# Varying an antibody Fv against a rosid pentatricopeptide repeat-containing protein

Target, a pentatricopeptide repeat-containing protein from rosids: MGNRVDEAGSLWNMVLHTHSRSISKRLFSRMISLFYHHSMPDKIIEVFADMEELCVRPDENTVKKVTRAFQELGEEEKQKLVLRRYMSKWKYIHFNGE

Starting Fv, numbered sequentially along each chain: VH: QVQLQESGPGLVKPSETLSLTCTVSGFDHIVQKIHWVRQAPGKGLEWLGVIRYYRKPIYNTPFTSRLTISVDTSKNQFSLKLSSVTAADTAVYYCARPQKLIITHWGQGTLVTVSS VL: EIVLTQSPDFQSVTPKEKVTITCRASQSVSNKLHWYQQKPDQSPKLLIKHASTLESGIPSRFSGSGSGTDFTLTINSLEAEDAATYYCQQNYSSLYTFGQGTKLEIK

This is the structural model for those sequences.
Amino acid sequence: MGNRVDEAGSLWNMVLHTHSRSISKRLFSRMISLFYHHSMPDKIIEVFADMEELCVRPDENTVKKVTRAFQELGEEEKQKLVLRRYMSKWKYIHFNGE
Amino acid sequence: QVQLQESGPGLVKPSETLSLTCTVSGFDHIVQKIHWVRQAPGKGLEWLGVIRYYRKPIYNTPFTSRLTISVDTSKNQFSLKLSSVTAADTAVYYCARPQKLIITHWGQGTLVTVSS
Amino acid sequence: EIVLTQSPDFQSVTPKEKVTITCRASQSVSNKLHWYQQKPDQSPKLLIKHASTLESGIPSRFSGSGSGTDFTLTINSLEAEDAATYYCQQNYSSLYTFGQGTKLEIK
């Protein structure tokens, strides 16, 4: 169990750097789901950071998992930023705490 | 617009620890990744390492025993510490941000001189 | 470690000439090779990404070619502001490396 998660993390780092083609949105979602099911919020955020860097837009389920990961890490401001940037409904909500 | 600013002491004595801070503003990514690169006077660029926000830096091999790259997540502030410095560590130190794994935005650089 | 070796180390050039700088990698880096320009007392500036793709805002006199281990940066019709040091850099490995640099000066 733990060895599969460690192996997936190592393979991810290799794939990220060595492939010349775009990494699919589905692969990102699968990696985030893996770390979500193993209660590893810091790993979820690492994959999300790679997703942002590669300009891959997260789907709604991925946004929910990332948002939960920030909440578990006590990163309330980043949680709000994820919702504002990636949830289509969120962009119409105005925050008066400007 | 993303801006990066290095800061720290300009002079460090041999055998002491060099300590630098990179302040990042104008965020275009929710989670920042920061590279550190240095350049000795008259020499080429030398990649030192990268930190991926949540405590898993990658260091260039010669520096693994002396270099610590870290982040304070509450302040979005990135730090570099290089221990046991010698004159060979005199350089301009840059922090830089990648886009699509390519270093695209550089700070202005800060010169650190190691001298007795 | 992937070592990048540039040639030449230094070149004195006349304006309007074509300049060619090479970069050889110690192992294949696919197209994960990028070129930077650094003028005196300035931070490096990205010129070319993925061997041949010109970065936005870079003049069309710059071009890049190659893949695998052998790469070339070309400046067609050199201009005075092109006096700088040029670096290749690879990110095929998670351990990034730079070439040693090629300094161009104007005669």

All structures and binding effects described here are computed predictions, not measurements.

## Step 1: VH isoleucine 30 to threonine

Ile30, in CDR-H1, nestles against target Phe48, Glu52, Lys78, Leu81, Val82, Arg85 and Tyr86. The mutation leaves predicted binding about the same, so the starting design remains the template, the best design so far.

Threonine keeps much of the hydrophobic contact and adds hydrogen bonds to target Glu52 and Arg85, which may offset the packing it loses.

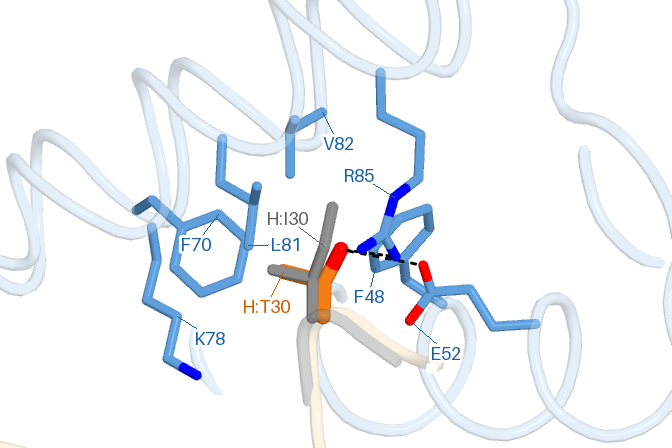
VH isoleucine 30 (gray) to threonine (orange), with target residues in blue, including Phe48, Glu52 and Arg85. Here and below, any dashes link polar atoms that lie close in one sampled model; only those that persist from model to model count as bonds in the text.

## Step 2: VH isoleucine 30 to glutamine

Besides filling that pocket, Ile30 hydrogen-bonds through its backbone to target Glu52 and Lys78. Glutamine is predicted to impair binding severely, and isoleucine stays.

The variant cannot be placed reliably on the target. A long polar side chain probably suits this largely hydrophobic pocket less than compact, branched isoleucine or threonine.

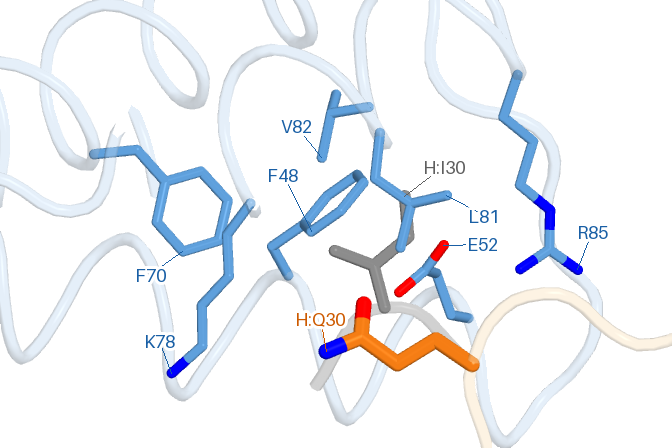
VH isoleucine 30 to glutamine, with target Phe48, Phe70, Leu81 and Val82.

## Step 3: VH histidine 29 to asparagine

His29 rests against target Glu52. Asparagine is predicted to improve binding and enters the template.

It keeps that contact, while VH Arg55 gains a salt bridge to target Asp42 and VH Tyr53 loses its packing against target Lys78. A smaller polar residue may let the loop settle better.

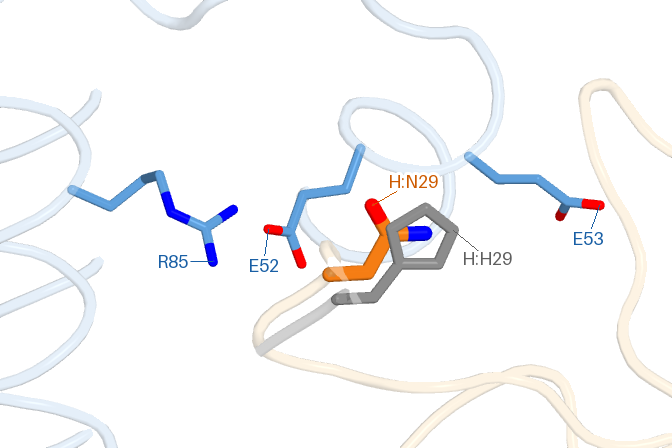
VH histidine 29 to asparagine, near target Glu52, Glu53 and Arg85.

## Step 4: VH valine 31 to methionine

Val31 covers a hydrophobic patch of target Ile45, Phe48, Ala49 and Phe70. The mutation is predicted to destabilize the complex and is dropped.

Methionine reaches the same residues, but VH Lys33 loses its salt bridge to target Asp50, suggesting that the longer side chain displaces its neighbors.

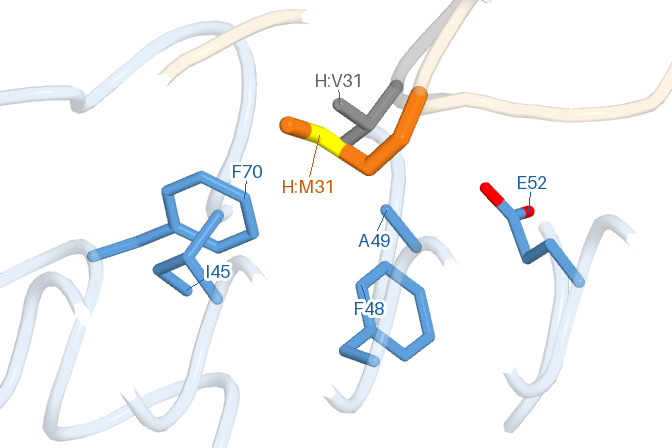
VH valine 31 to methionine, with target Ile45, Phe48, Ala49 and Phe70.

## Step 5: VH leucine 101 to tyrosine

In CDR-H3, Leu101 lies among target Leu16, His17, Glu53 and Leu54. Tyrosine is predicted to impair binding, so the template keeps leucine.

Tyrosine hydrogen-bonds to target Asp50 but gives up Leu16 and His17. The polar gain apparently fails to repay the lost packing.

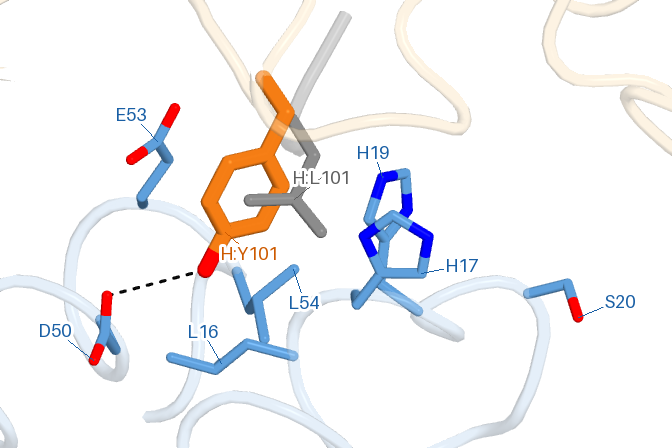
VH leucine 101 to tyrosine, with target Leu16, His17, Asp50 and Leu54.

## Step 6: VH asparagine 29 to glutamate

Asn29 sits against target Glu52. This mutation is set aside because it is predicted to destabilize the complex.

Glutamate holds the same contact, but the bridge from VH Arg55 to target Asp42 disappears. Repulsion from target Glu52 and Glu53 is a likely cost.

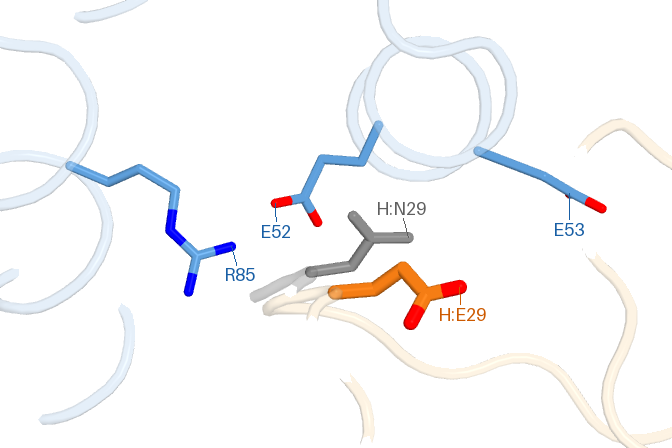
VH asparagine 29 to glutamate, near target Glu52, Glu53 and Arg85.

## Step 7: VL tyrosine 92 to threonine

Tyr92, in CDR-L3, leans on target Thr18. Predicted binding hardly moves, and the template is unchanged.

Threonine only grazes target His17 and Thr18, while the VL Ser93 backbone gains a hydrogen bond to His17. The ring seems dispensable.

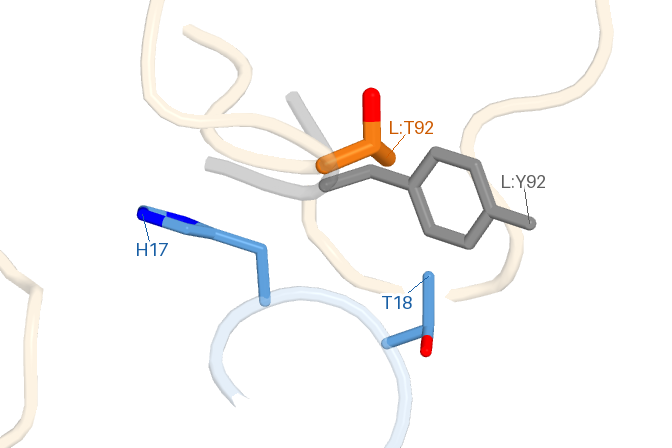
VL tyrosine 92 to threonine, beside target His17 and Thr18.

## Step 8: VH proline 98 to histidine

Pro98, in CDR-H3, contacts target Glu53. Histidine is predicted to impair binding and is not kept.

It scarcely reaches that glutamate, and CDR-H2 contacts rearrange, with VH Arg52 and Arg55 losing their bonds to target Asn13 and Asp42. Proline's rigidity may support the loop's shape.

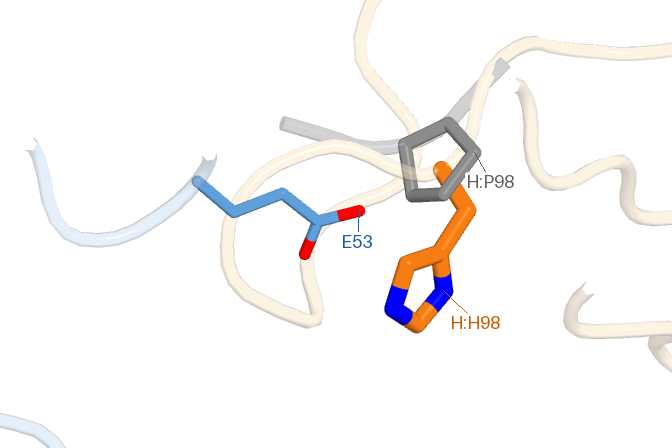
VH proline 98 to histidine near target Glu53, with the old binder laid onto the new pose.

## Step 9: VL serine 93 to threonine

Ser93 just brushes target His17. The mutation is predicted to be neutral, and serine stays.

Threonine is equally peripheral, so its extra methyl group probably finds little to touch.

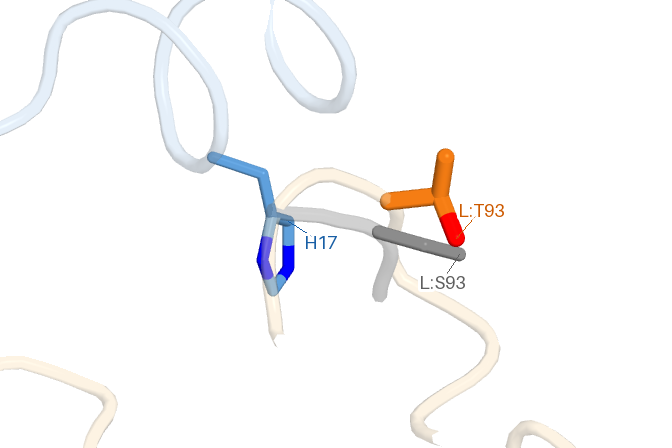
VL serine 93 to threonine, beside target His17.

## Step 10: VL asparagine 91 to threonine

The backbone of Asn91 hydrogen-bonds to target His17. Threonine is predicted to stabilize the complex and joins the template.

The backbone bond persists, no new contact appears, and VH Lys100 and VL Lys32 lose touch with target Cys55 and Ser20, respectively. The contacts do not explain the gain.

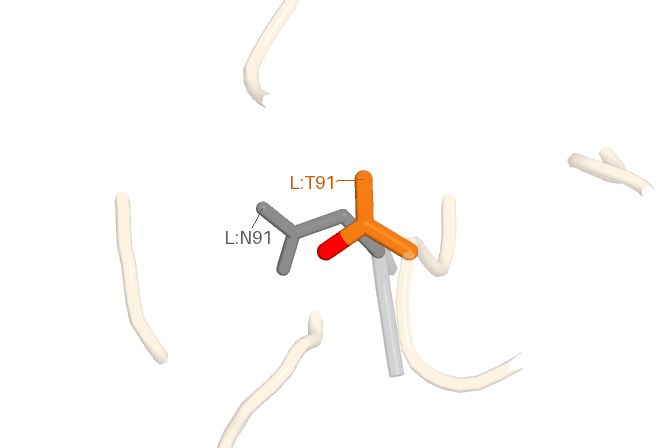
VL asparagine 91 to threonine, with no target residue close enough to be drawn.

## Step 11: VH aspartate 28 to threonine

Asp28 makes a backbone hydrogen bond to target Arg85. The mutation is predicted to improve binding and is carried forward.

Threonine keeps the bond, and packing appears between VH Phe27 and target Arg85, VH Ile30 and target Tyr86, and VH Lys100 and target Cys55. The benefit may be indirect, through better seating of CDR-H1.

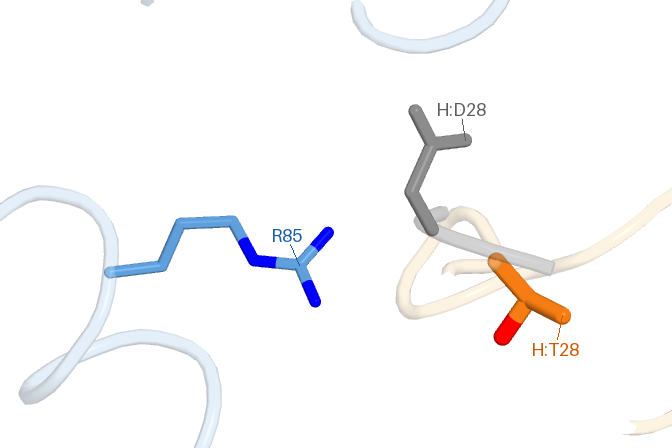
VH aspartate 28 to threonine, beside target Arg85.

## Step 12: VH asparagine 29 to glutamate

In the updated template, Asn29 still touches target Glu52. Glutamate is again predicted to impair binding, and asparagine remains.

Glu29 now only skims target Glu52 and Arg85, and the packing just gained by VH Phe27 and Ile30 is lost. This again fits charge repulsion.

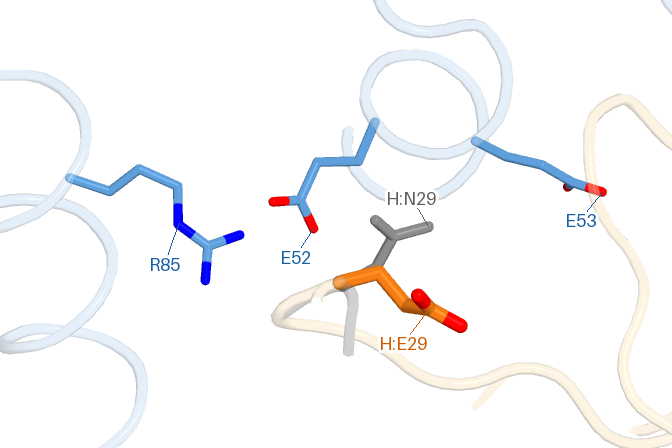
VH asparagine 29 to glutamate on the updated template, near target Glu52, Glu53 and Arg85.

## Step 13: VL serine 94 to histidine

Ser94 hydrogen-bonds to target Asn13 and touches His17. No clear change in binding is predicted, so the template stands.

Histidine retains only the His17 contact. VL Thr91 loses its backbone bond while VH Asn76 gains a hydrogen bond to target Lys78, and these shifts may cancel.

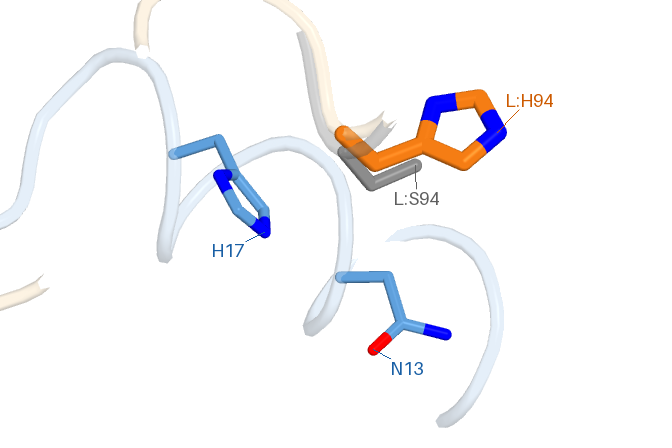
VL serine 94 to histidine, with target Asn13 and His17.

## Step 14: VH arginine 52 to glutamine

Arg52, in CDR-H2, forms a salt bridge with target Glu46 and a hydrogen bond with Asn13. Glutamine is predicted to destabilize the complex and is discarded.

It reaches target Ala49 and the Glu46 backbone but loses both original interactions. Positive charge probably matters along this acidic helix.

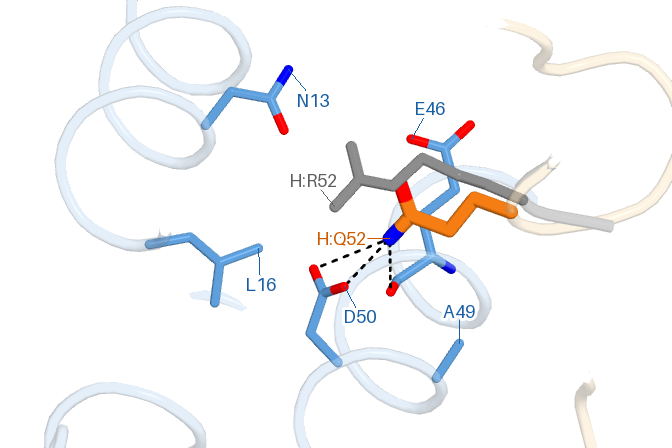
VH arginine 52 to glutamine, with target Asn13, Glu46, Ala49 and Asp50.

## Step 15: VH lysine 33 to arginine

Lys33 pairs with target Asp50 and Glu53 and touches Ala49. Although it conserves charge, the mutation is predicted to impair binding, so lysine stays.

Arginine keeps both salt bridges and adds a bond to the target Glu46 backbone, but VH Arg52 and Thr73 lose hydrogen bonds to target Asn13 and Glu75. Its bulkier tip may disturb the surrounding fit.

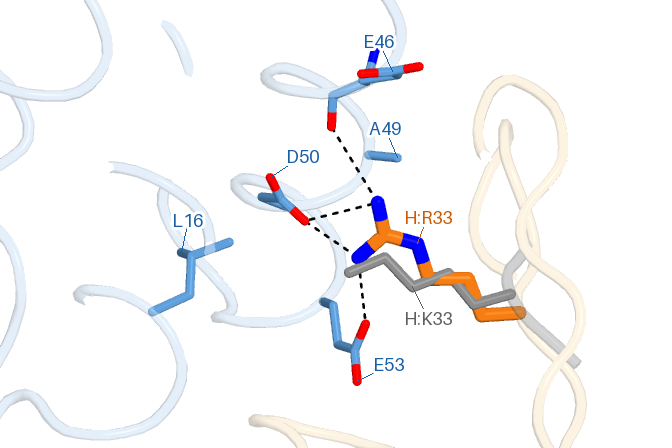
VH lysine 33 to arginine, with target Glu46, Ala49, Asp50 and Glu53.

## Step 16: VH tyrosine 53 to glutamate

Tyr53 lies against target Lys78 and hydrogen-bonds to it. Glutamate is predicted to stabilize the complex and becomes part of the template.

It forms a salt bridge with that lysine, and VH Arg52 gains one with target Glu53. Better charge pairing appears to outweigh some lost packing at VH Val31.

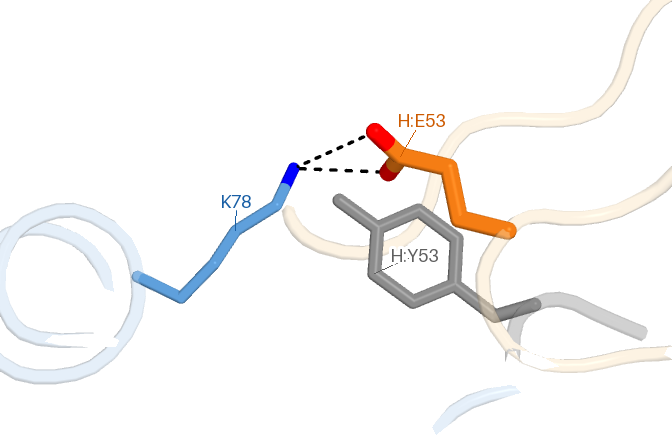
VH tyrosine 53 to glutamate, beside target Lys78.

## Step 17: VH asparagine 29 to leucine

Asn29 continues to contact target Glu52. Leucine is predicted to impair binding and is not adopted.

It touches both target Glu52 and Glu53, but VH Val31 loses its contact with target Phe48 and its backbone bond to Glu52. A hydrophobic group beside two carboxylates may unsettle the loop.

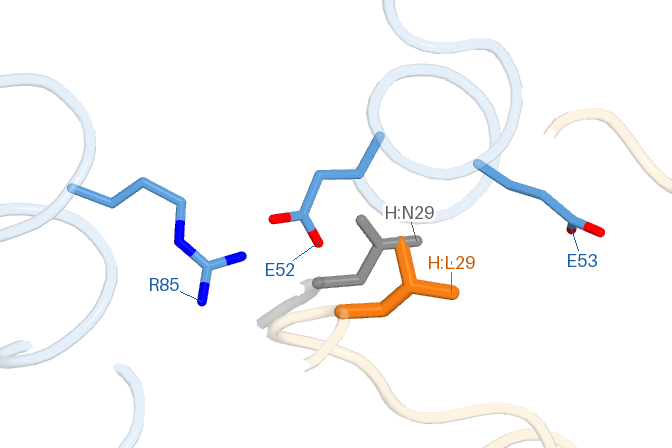
VH asparagine 29 to leucine, near target Glu52, Glu53 and Arg85.

## The resulting design

The best design of the series: VH: QVQLQESGPGLVKPSETLSLTCTVSGFTNIVQKIHWVRQAPGKGLEWLGVIREYRKPIYNTPFTSRLTISVDTSKNQFSLKLSSVTAADTAVYYCARPQKLIITHWGQGTLVTVSS VL: EIVLTQSPDFQSVTPKEKVTITCRASQSVSNKLHWYQQKPDQSPKLLIKHASTLESGIPSRFSGSGSGTDFTLTINSLEAEDAATYYCQQTYSSLYTFGQGTKLEIK

It combines VH aspartate 28 to threonine, histidine 29 to asparagine and tyrosine 53 to glutamate with VL asparagine 91 to threonine. Together these are predicted to improve binding greatly over the start, with a confidently modelled interface.

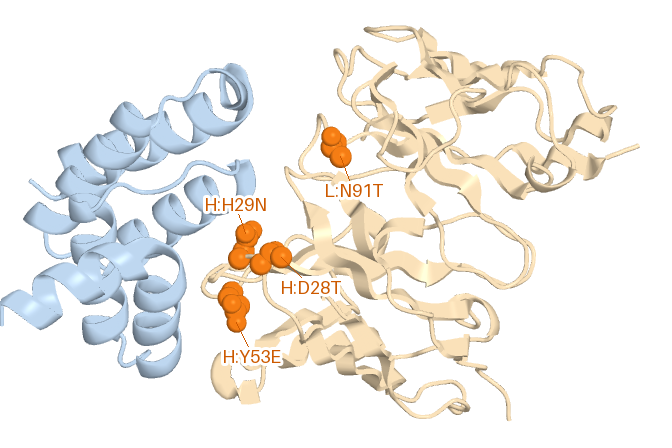
The whole complex, with the target pale blue, the binder pale orange and the mutated side chains as orange spheres.

## What this target wants from a binder

The predictions favor an interface carried by VH and anchored by compact, branched side chains. VH Ile30, for which threonine can stand in, occupies the pocket around target Phe48, Leu81 and Val82, with VH Val31 alongside. Threonine is preferred at VH 28, and small, neutral, polar asparagine at VH 29.

Around this anchor, they favor complementary charges: VH Lys33, Arg52 and Arg55 facing target Asp50 and Glu53, and a glutamate at VH 53 facing target Lys78. VH Tyr54 adds packing against target Ile45 and Phe70, and VH Lys100 pairs backbones with target Glu53. VH Pro98, VH Leu101 and VL Thr91 outrank the alternatives tried, though none makes a clear contact in the final model. VL 92 to 94 each tolerate the mutation tested.

The predictions argue against glutamine at VH 30, glutamate or leucine at VH 29, loss of charge at VH 52, and bulkier residues at VH 31, 33, 98 and 101, even when they add a hydrogen bond.